Client: The target is antibiotic biosynthesis monooxygenase from Bifidobacterium: MQVIYATVHVKDENKTEFVRIMTELVTKSAAEPGCAGYNLLQREDDPNEFAFVEFWPTEEAHTAHCDTEHFQTLFPQACALIEGEVEGIISNVLV

The starting nanobody is: EVQLVESGGGLVKPGGSLRLSCAASGFELGANHMAWFRQAPGKEREFVSKITVYNAKEYADSVKGRFTISRDNAKNSLYLQMNSLRAEDTAVYYCARIQYEDGLITLIWGQGTLVTVSS

Consultant: Every structure and every effect on binding here is a model's prediction, not a measurement.

Client: What does R97Y do in the binder's CDR3 loop?

Consultant: R97 forms a salt bridge with the target's D67. The mutant is predicted to bind more weakly, so the starting design remains the incumbent, the best so far. The model cannot place the mutant reliably. Tyrosine has no positive charge to offer the aspartate, which may explain the loss.

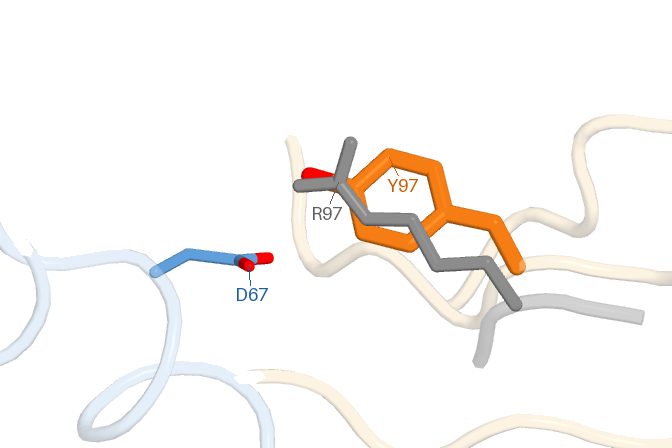
R97Y beside target D67, with the old side chain gray, the new one orange and the target's residues blue. These views use one predicted model apiece and draw its polar contacts as dashes; the description keeps to bonds found in a majority of the models.

Client: What about H33Y, in CDR1?

Consultant: H33 lies against the target's H62 and C66 and hydrogen-bonds to H62. Predicted binding is about the same, and the incumbent stays. Tyrosine keeps those contacts and reaches target E59, so one polar ring seems able to stand in for another.

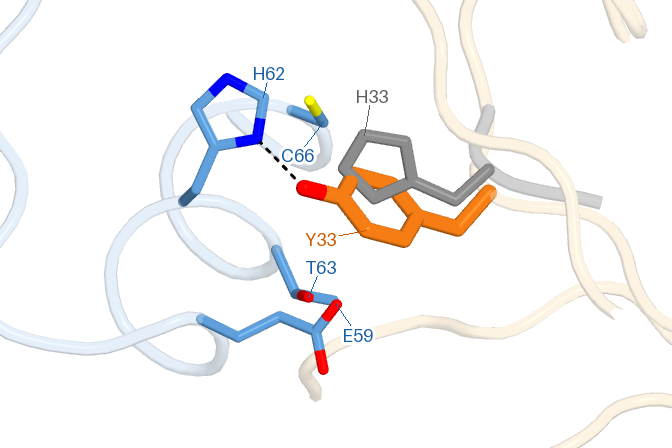
H33Y with target E59, H62, T63 and C66.

Client: And V53P, in CDR2?

Consultant: V53 sits on a hydrophobic patch of the target made of C66, F71 and F75. The model sees little difference, so valine stays. Proline covers the same patch, which suggests that either compact, nonpolar side chain fits.

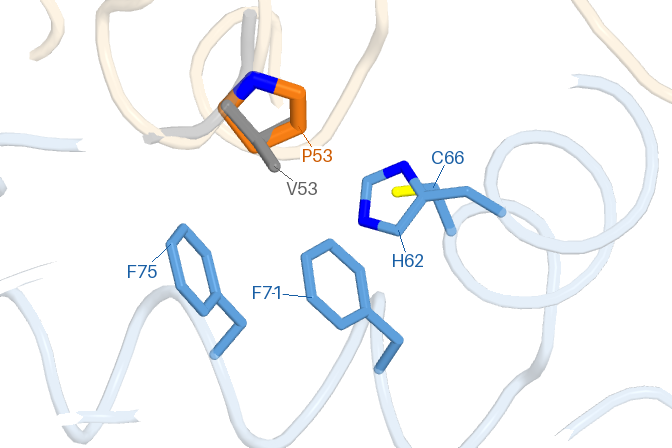
V53P with target H62, C66, F71 and F75.

Client: How does N32L in CDR1 fare?

Consultant: N32 only grazes the target's D67 and Q72. The mutation brings a predicted loss and is dropped. No dependable binding pose emerges. Leucine may be a poor neighbor for these polar residues, but such faint contacts leave the cause uncertain.

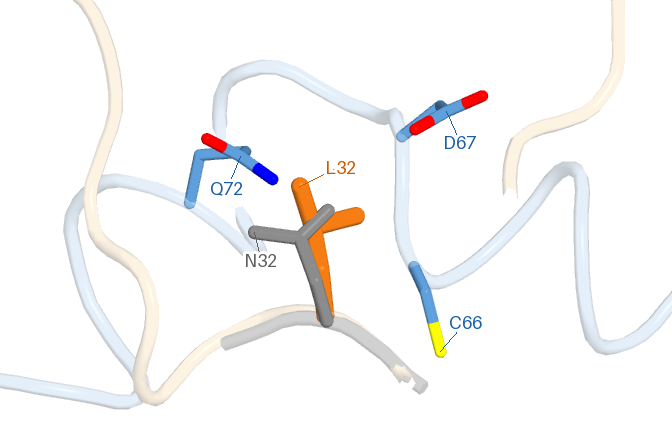
N32L with target C66, D67 and Q72.

Client: What happens with Y100N, in CDR3?

Consultant: Y100 rests on the target's helix at E60, T63 and A64, and its backbone hydrogen-bonds to D67. The mutant is about as likely to bind, by the model, and is not adopted. Asparagine keeps the backbone bond, still touches T63 and A64, and bonds to the backbone of E60, perhaps making up for the missing ring.

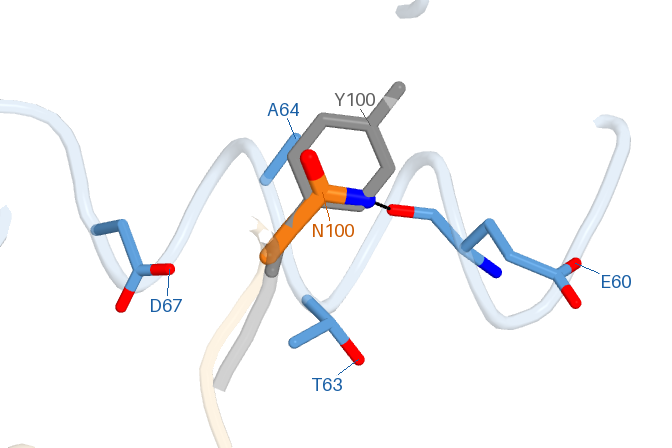
Y100N with target E60, T63, A64 and D67.

Client: And Q99T, next door?

Consultant: Q99 brushes the target's T63 and D67. This mutant is predicted to bind more tightly and becomes the incumbent. Threonine touches the same residues just as lightly, so the contacts do not explain the result. Its short, branched side chain might help set the loop's shape.

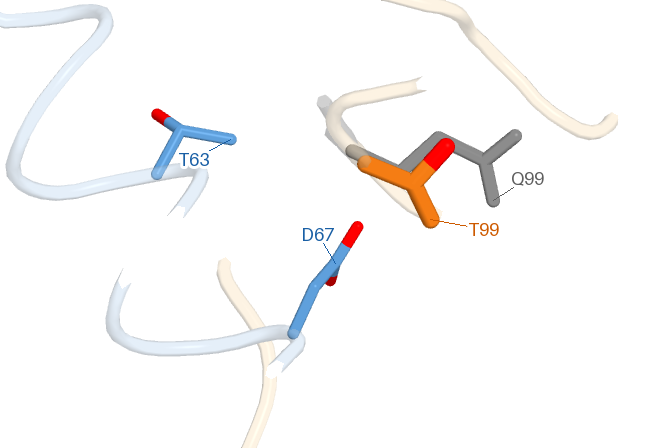
Q99T with target T63 and D67.

Client: What does G30F do in CDR1?

Consultant: G30 scarcely reaches the target's F75. The prediction is essentially level, so glycine stays. Phenylalanine lies against target F75, P76 and C79, and the binder's framework residue R71 gains a salt bridge to E85. However, binder A31 leaves P76, and binder N55 trades hydrogen bonds with E85 and the V86 backbone for one with E87. These shifts may cancel.

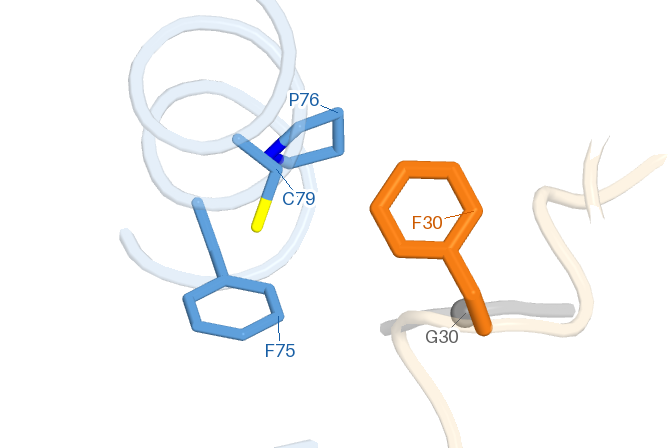
G30F with target F75, P76 and C79.

Client: Suppose E28I and H33P in CDR1 come together with L104G in CDR3?

Consultant: E28 rests on target P76, H33 bonds to target H62 and touches C66, and L104 has no lasting contact. The result is a large predicted gain, and all three mutations enter the incumbent. I28 still rests on P76, while P33 just brushes C66 and G104 grazes target E60. Binder N55 gains a hydrogen bond to E87. Isoleucine may suit the nonpolar P76 ring better, and proline may stiffen CDR1, but no mutation can be credited separately.

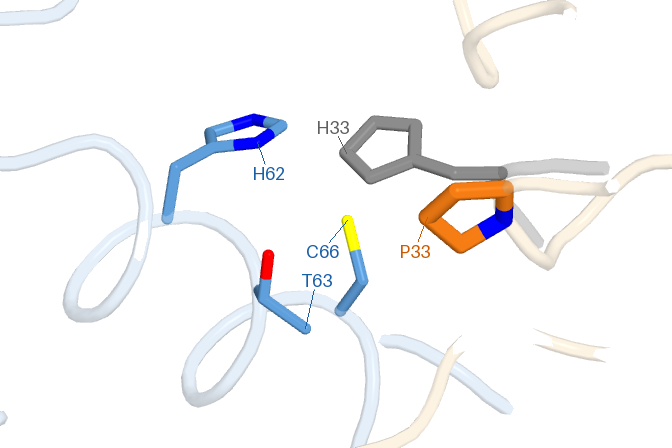
H33P with target H62, T63 and C66.

Client: How about N32Q with T99M?

Consultant: In this incumbent, N32 hydrogen-bonds to target Q72, and T99 lightly touches target T63 and D67. The pair is predicted to bind much more weakly and is set aside. Glutamine keeps the Q72 bond, and methionine presses against D67. Several contacts appear elsewhere, though binder N55 loses its bond to E87. A nonpolar chain against aspartate could be costly, but either mutation may be responsible.

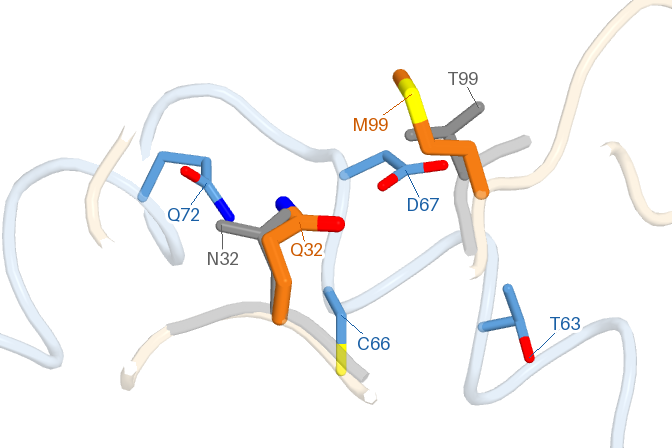
N32Q and T99M with target T63, C66, D67 and Q72.

Client: What about K50H and Y54N, both in CDR2?

Consultant: K50 makes a salt bridge with target E59. The binder's Y54 nestles among target I4, H62, F75 and V86, hydrogen-bonds to the target's E54, and pairs backbone to backbone with G88. By the model, this mutant is far less likely to bind, so the incumbent holds. No reliable pose is found. Histidine is mostly uncharged and asparagine is too small to fill tyrosine's space, so both plausibly weaken an anchor.

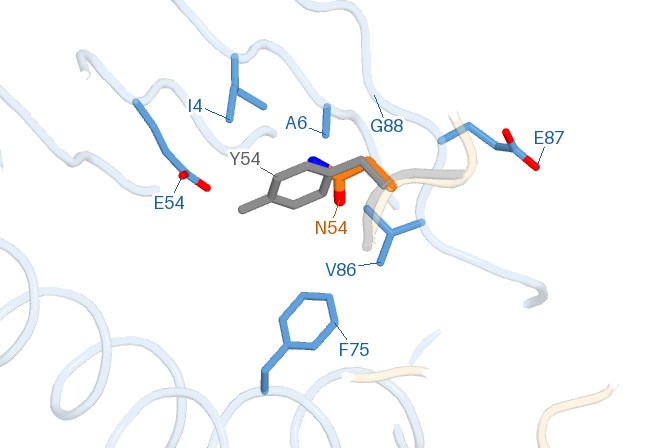
Y54N, laid onto the earlier design's pose, with target I4, A6, E54, F75, V86, E87 and G88.

Client: And A31Y, N55L and T99S, one in each loop?

Consultant: A31 touches target P76 and bonds through its backbone to Q72. N55 bonds to target E87, and T99 skims T63 and D67. Together the mutations give a predicted loss, and none is kept. Y31 retains the backbone bond and spreads over F75, P76 and C79, while binder I28 loses P76. S99 stays in faint contact, and L55 lies against E85 and E87. Putting leucine by two acids in place of a hydrogen-bond donor is one possible cause.

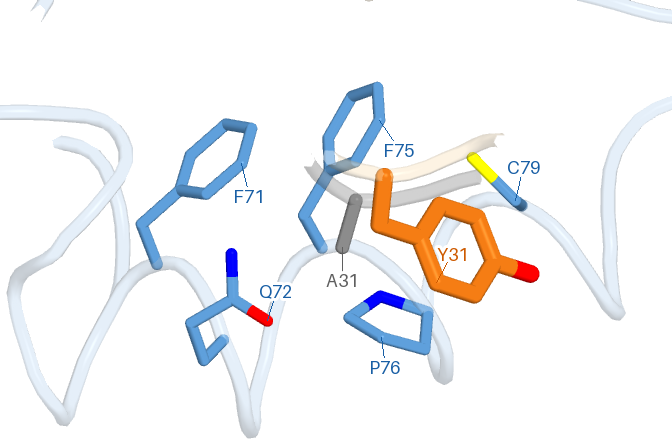
A31Y with target F71, Q72, F75, P76 and C79.

Client: What does T99I do alone?

Consultant: T99 has only its light contact with target T63 and D67. The predicted loss is large, and threonine stays. The model no longer settles on a pose. Both side chains branch close to the backbone, so branching alone is not enough. Threonine's hydroxyl or smaller size probably matters beside D67.

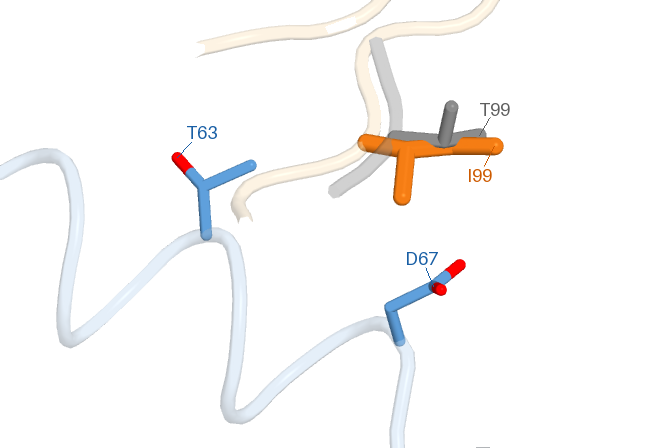
T99I, laid onto the earlier design's pose, with target T63 and D67.

Client: And G104N, in CDR3?

Consultant: G104 grazes target E60. Predicted binding hardly moves, and the incumbent is unchanged. Asparagine makes the same marginal contact, so this position seems to have room for a small polar side chain without needing one.

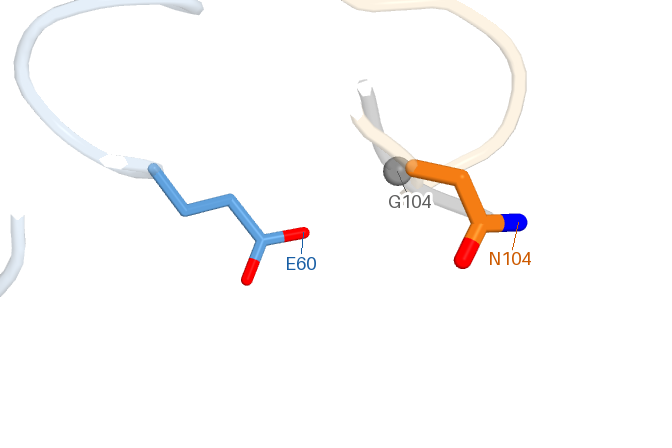
G104N with target E60.

Client: How does I98H fare in the same loop?

Consultant: I98 only just reaches target T63. The model rates the two designs about equally, so isoleucine stays. Histidine skirts target E59, T63 and D67, while binder Y100 gains a backbone bond to D67 and binder I105 meets E59. Position 98 itself appears to contribute little direct contact.

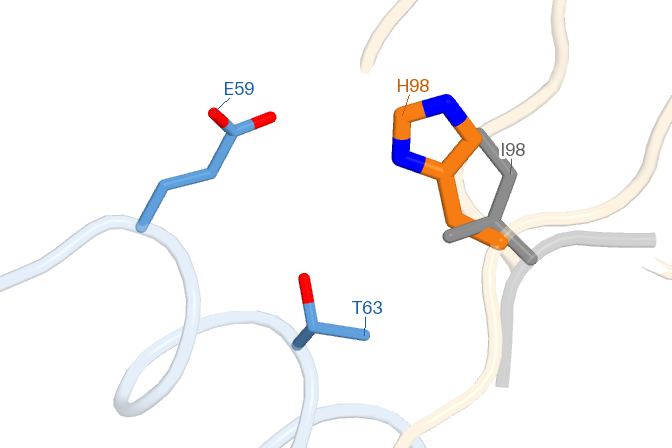
I98H with target E59 and T63.

Client: What does G30F do on the present incumbent?

Consultant: G30 again has only a glancing contact with target F75. This time the mutant is predicted to bind more tightly, and it becomes the incumbent. As before, the ring covers F75, P76 and C79, and binder R71 pairs with E85, but now no contacts are lost elsewhere. The intervening mutations may let CDR1 cover this hydrophobic patch without a trade-off. A mutation's value can depend on the sequence around it.

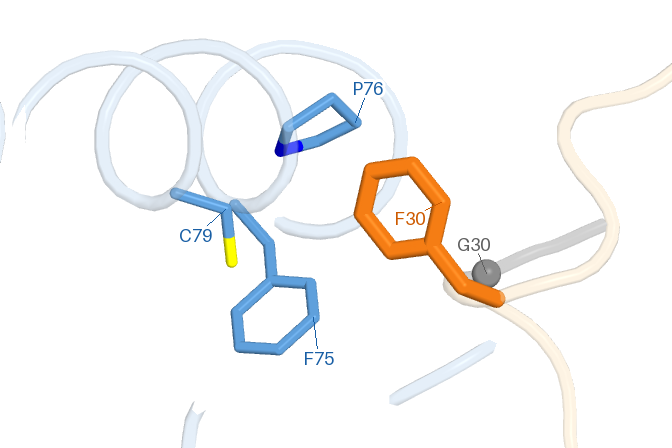
G30F with target F75, P76 and C79.

Client: What about N32Y in CDR1 with L107Y in CDR3?

Consultant: N32 hydrogen-bonds to target Q72, while L107 makes no consistent contact. The mutant is more likely to bind, by the model, and both mutations are carried forward. Y32 lies against Q72 instead of bonding to it, Y107 still lacks a steady partner on the target, and binder T99 gains a hydrogen bond to D67. The ring's broad face may help, but so might an indirect effect of Y107 on CDR3.

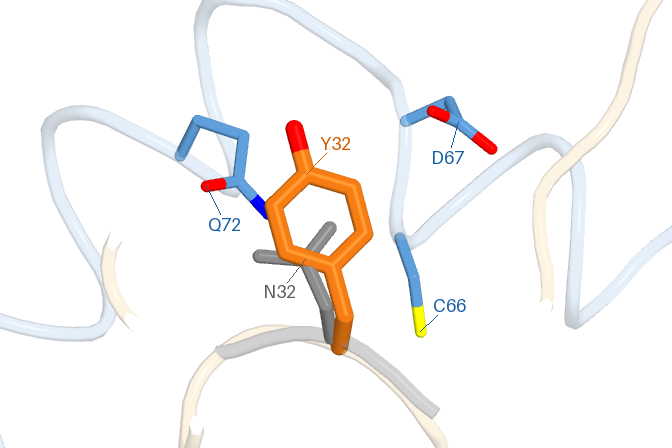
N32Y with target C66, D67 and Q72.

Client: And A31K, Y32F and T99R together?

Consultant: A31's backbone bonds to target Q72, Y32 leans on that same residue, and T99 bonds to target D67. Predicted binding is much weaker, so the incumbent stands. K31 adds hydrogen bonds to Q72 and touches P76, which binder I28 loses. F32 stays on Q72, R99 only brushes T63 and D67, and binder N55 shifts from E87 to E85 and V86. Losing threonine's bond is a plausible cause, though not an isolated one. Arginine forms no salt bridge despite the nearby acid.

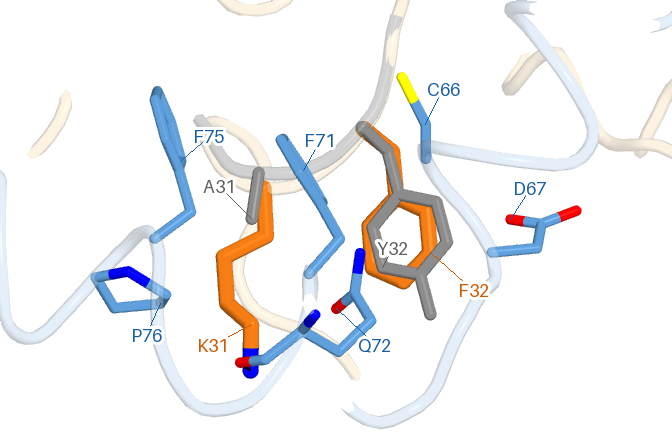
A31K and Y32F with target C66, D67, F71, Q72, F75 and P76.

Client: What happens when I98V accompanies T99I?

Consultant: I98 grazes target T63, and T99 bonds to target D67. This is a large predicted loss, and neither mutation is kept. The mutant's placement is too uncertain to read contacts from. T99I alone behaves similarly in the earlier design, so it probably accounts for the result, with no rescue from the smaller neighbor.

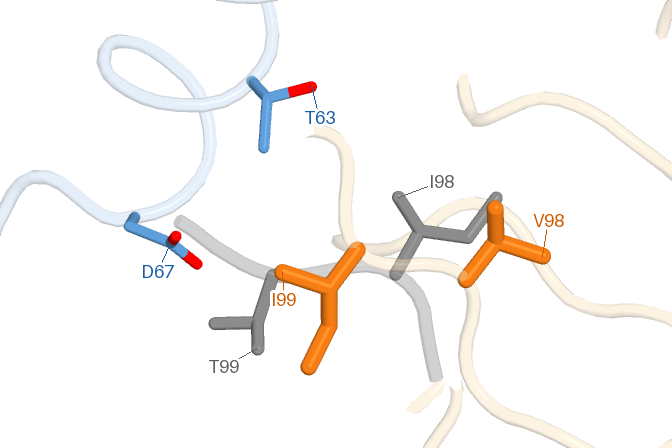
T99I and I98V with target T63 and D67.

Client: How about Y32L, V53W and N55S?

Consultant: Y32 lies against target Q72, V53 sits on target C66, F71 and F75, and N55 touches and bonds to target E87. The model finds this mutant far less likely to bind, and the incumbent stays. It yields no trustworthy pose. Tryptophan may be too bulky where valine and proline fit, serine may fall short of E87, and leucine at 32 is unfavorable in the starting design too. Their shares cannot be separated.

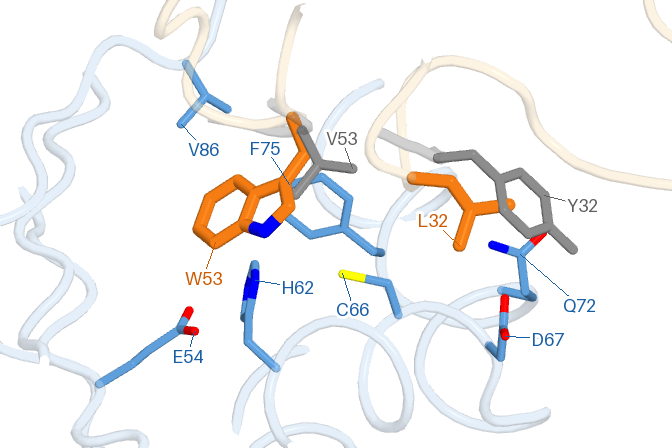
V53W and Y32L with target E54, H62, C66, D67, Q72, F75 and V86.

Client: Which design comes out best overall?

Consultant: The one carrying E28I, G30F, N32Y, H33P, Q99T, L104G and L107Y. It is predicted to bind far more tightly than the start, and the model is confident of its interface. Its sequence is: EVQLVESGGGLVKPGGSLRLSCAASGFILFAYPMAWFRQAPGKEREFVSKITVYNAKEYADSVKGRFTISRDNAKNSLYLQMNSLRAEDTAVYYCARITYEDGGITYIWGQGTLVTVSS

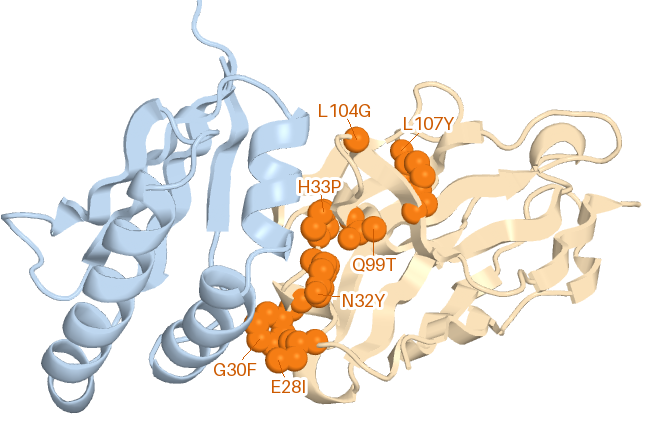
The whole final complex, with the target pale blue, the binder pale orange and the side chains that differ from the start as orange spheres.

Client: So what does this target want from a binder?

Consultant: The predictions favor nonpolar cover for its hydrophobic patches and well-placed polar partners for its acids. In CDR2, that means a compact nonpolar residue at 53 and a tyrosine at 54, which reaches target I4, A6, H62 and V86 and bonds to E54 and G88. Around them, binder K50 and framework R71 offer positive charges to E59 and E85, and N55 bonds to E87. Apart from position 53, these roles rest on modelled contacts and combined mutations.

In CDR1, they favor phenylalanine at 30 over target F75, P76 and C79, given a suitable surrounding sequence. Binder I28 on P76, Y32 on Q72 and P33 on C66 belong to favorable combinations, and A31 holds Q72 through its backbone. In CDR3, they favor arginine over tyrosine at 97 and threonine at 99 beside target D67, with binder Y100 and I105 lying along the helix from E59 to A64.

They argue against leucine at 32 and isoleucine at 99 and, less certainly, against other replacements of T99, bulk at 53, or giving up K50, Y54 or N55. Extra contacts alone do not ensure a predicted gain, and even a residue that hardly meets the target can need a particular size and polarity.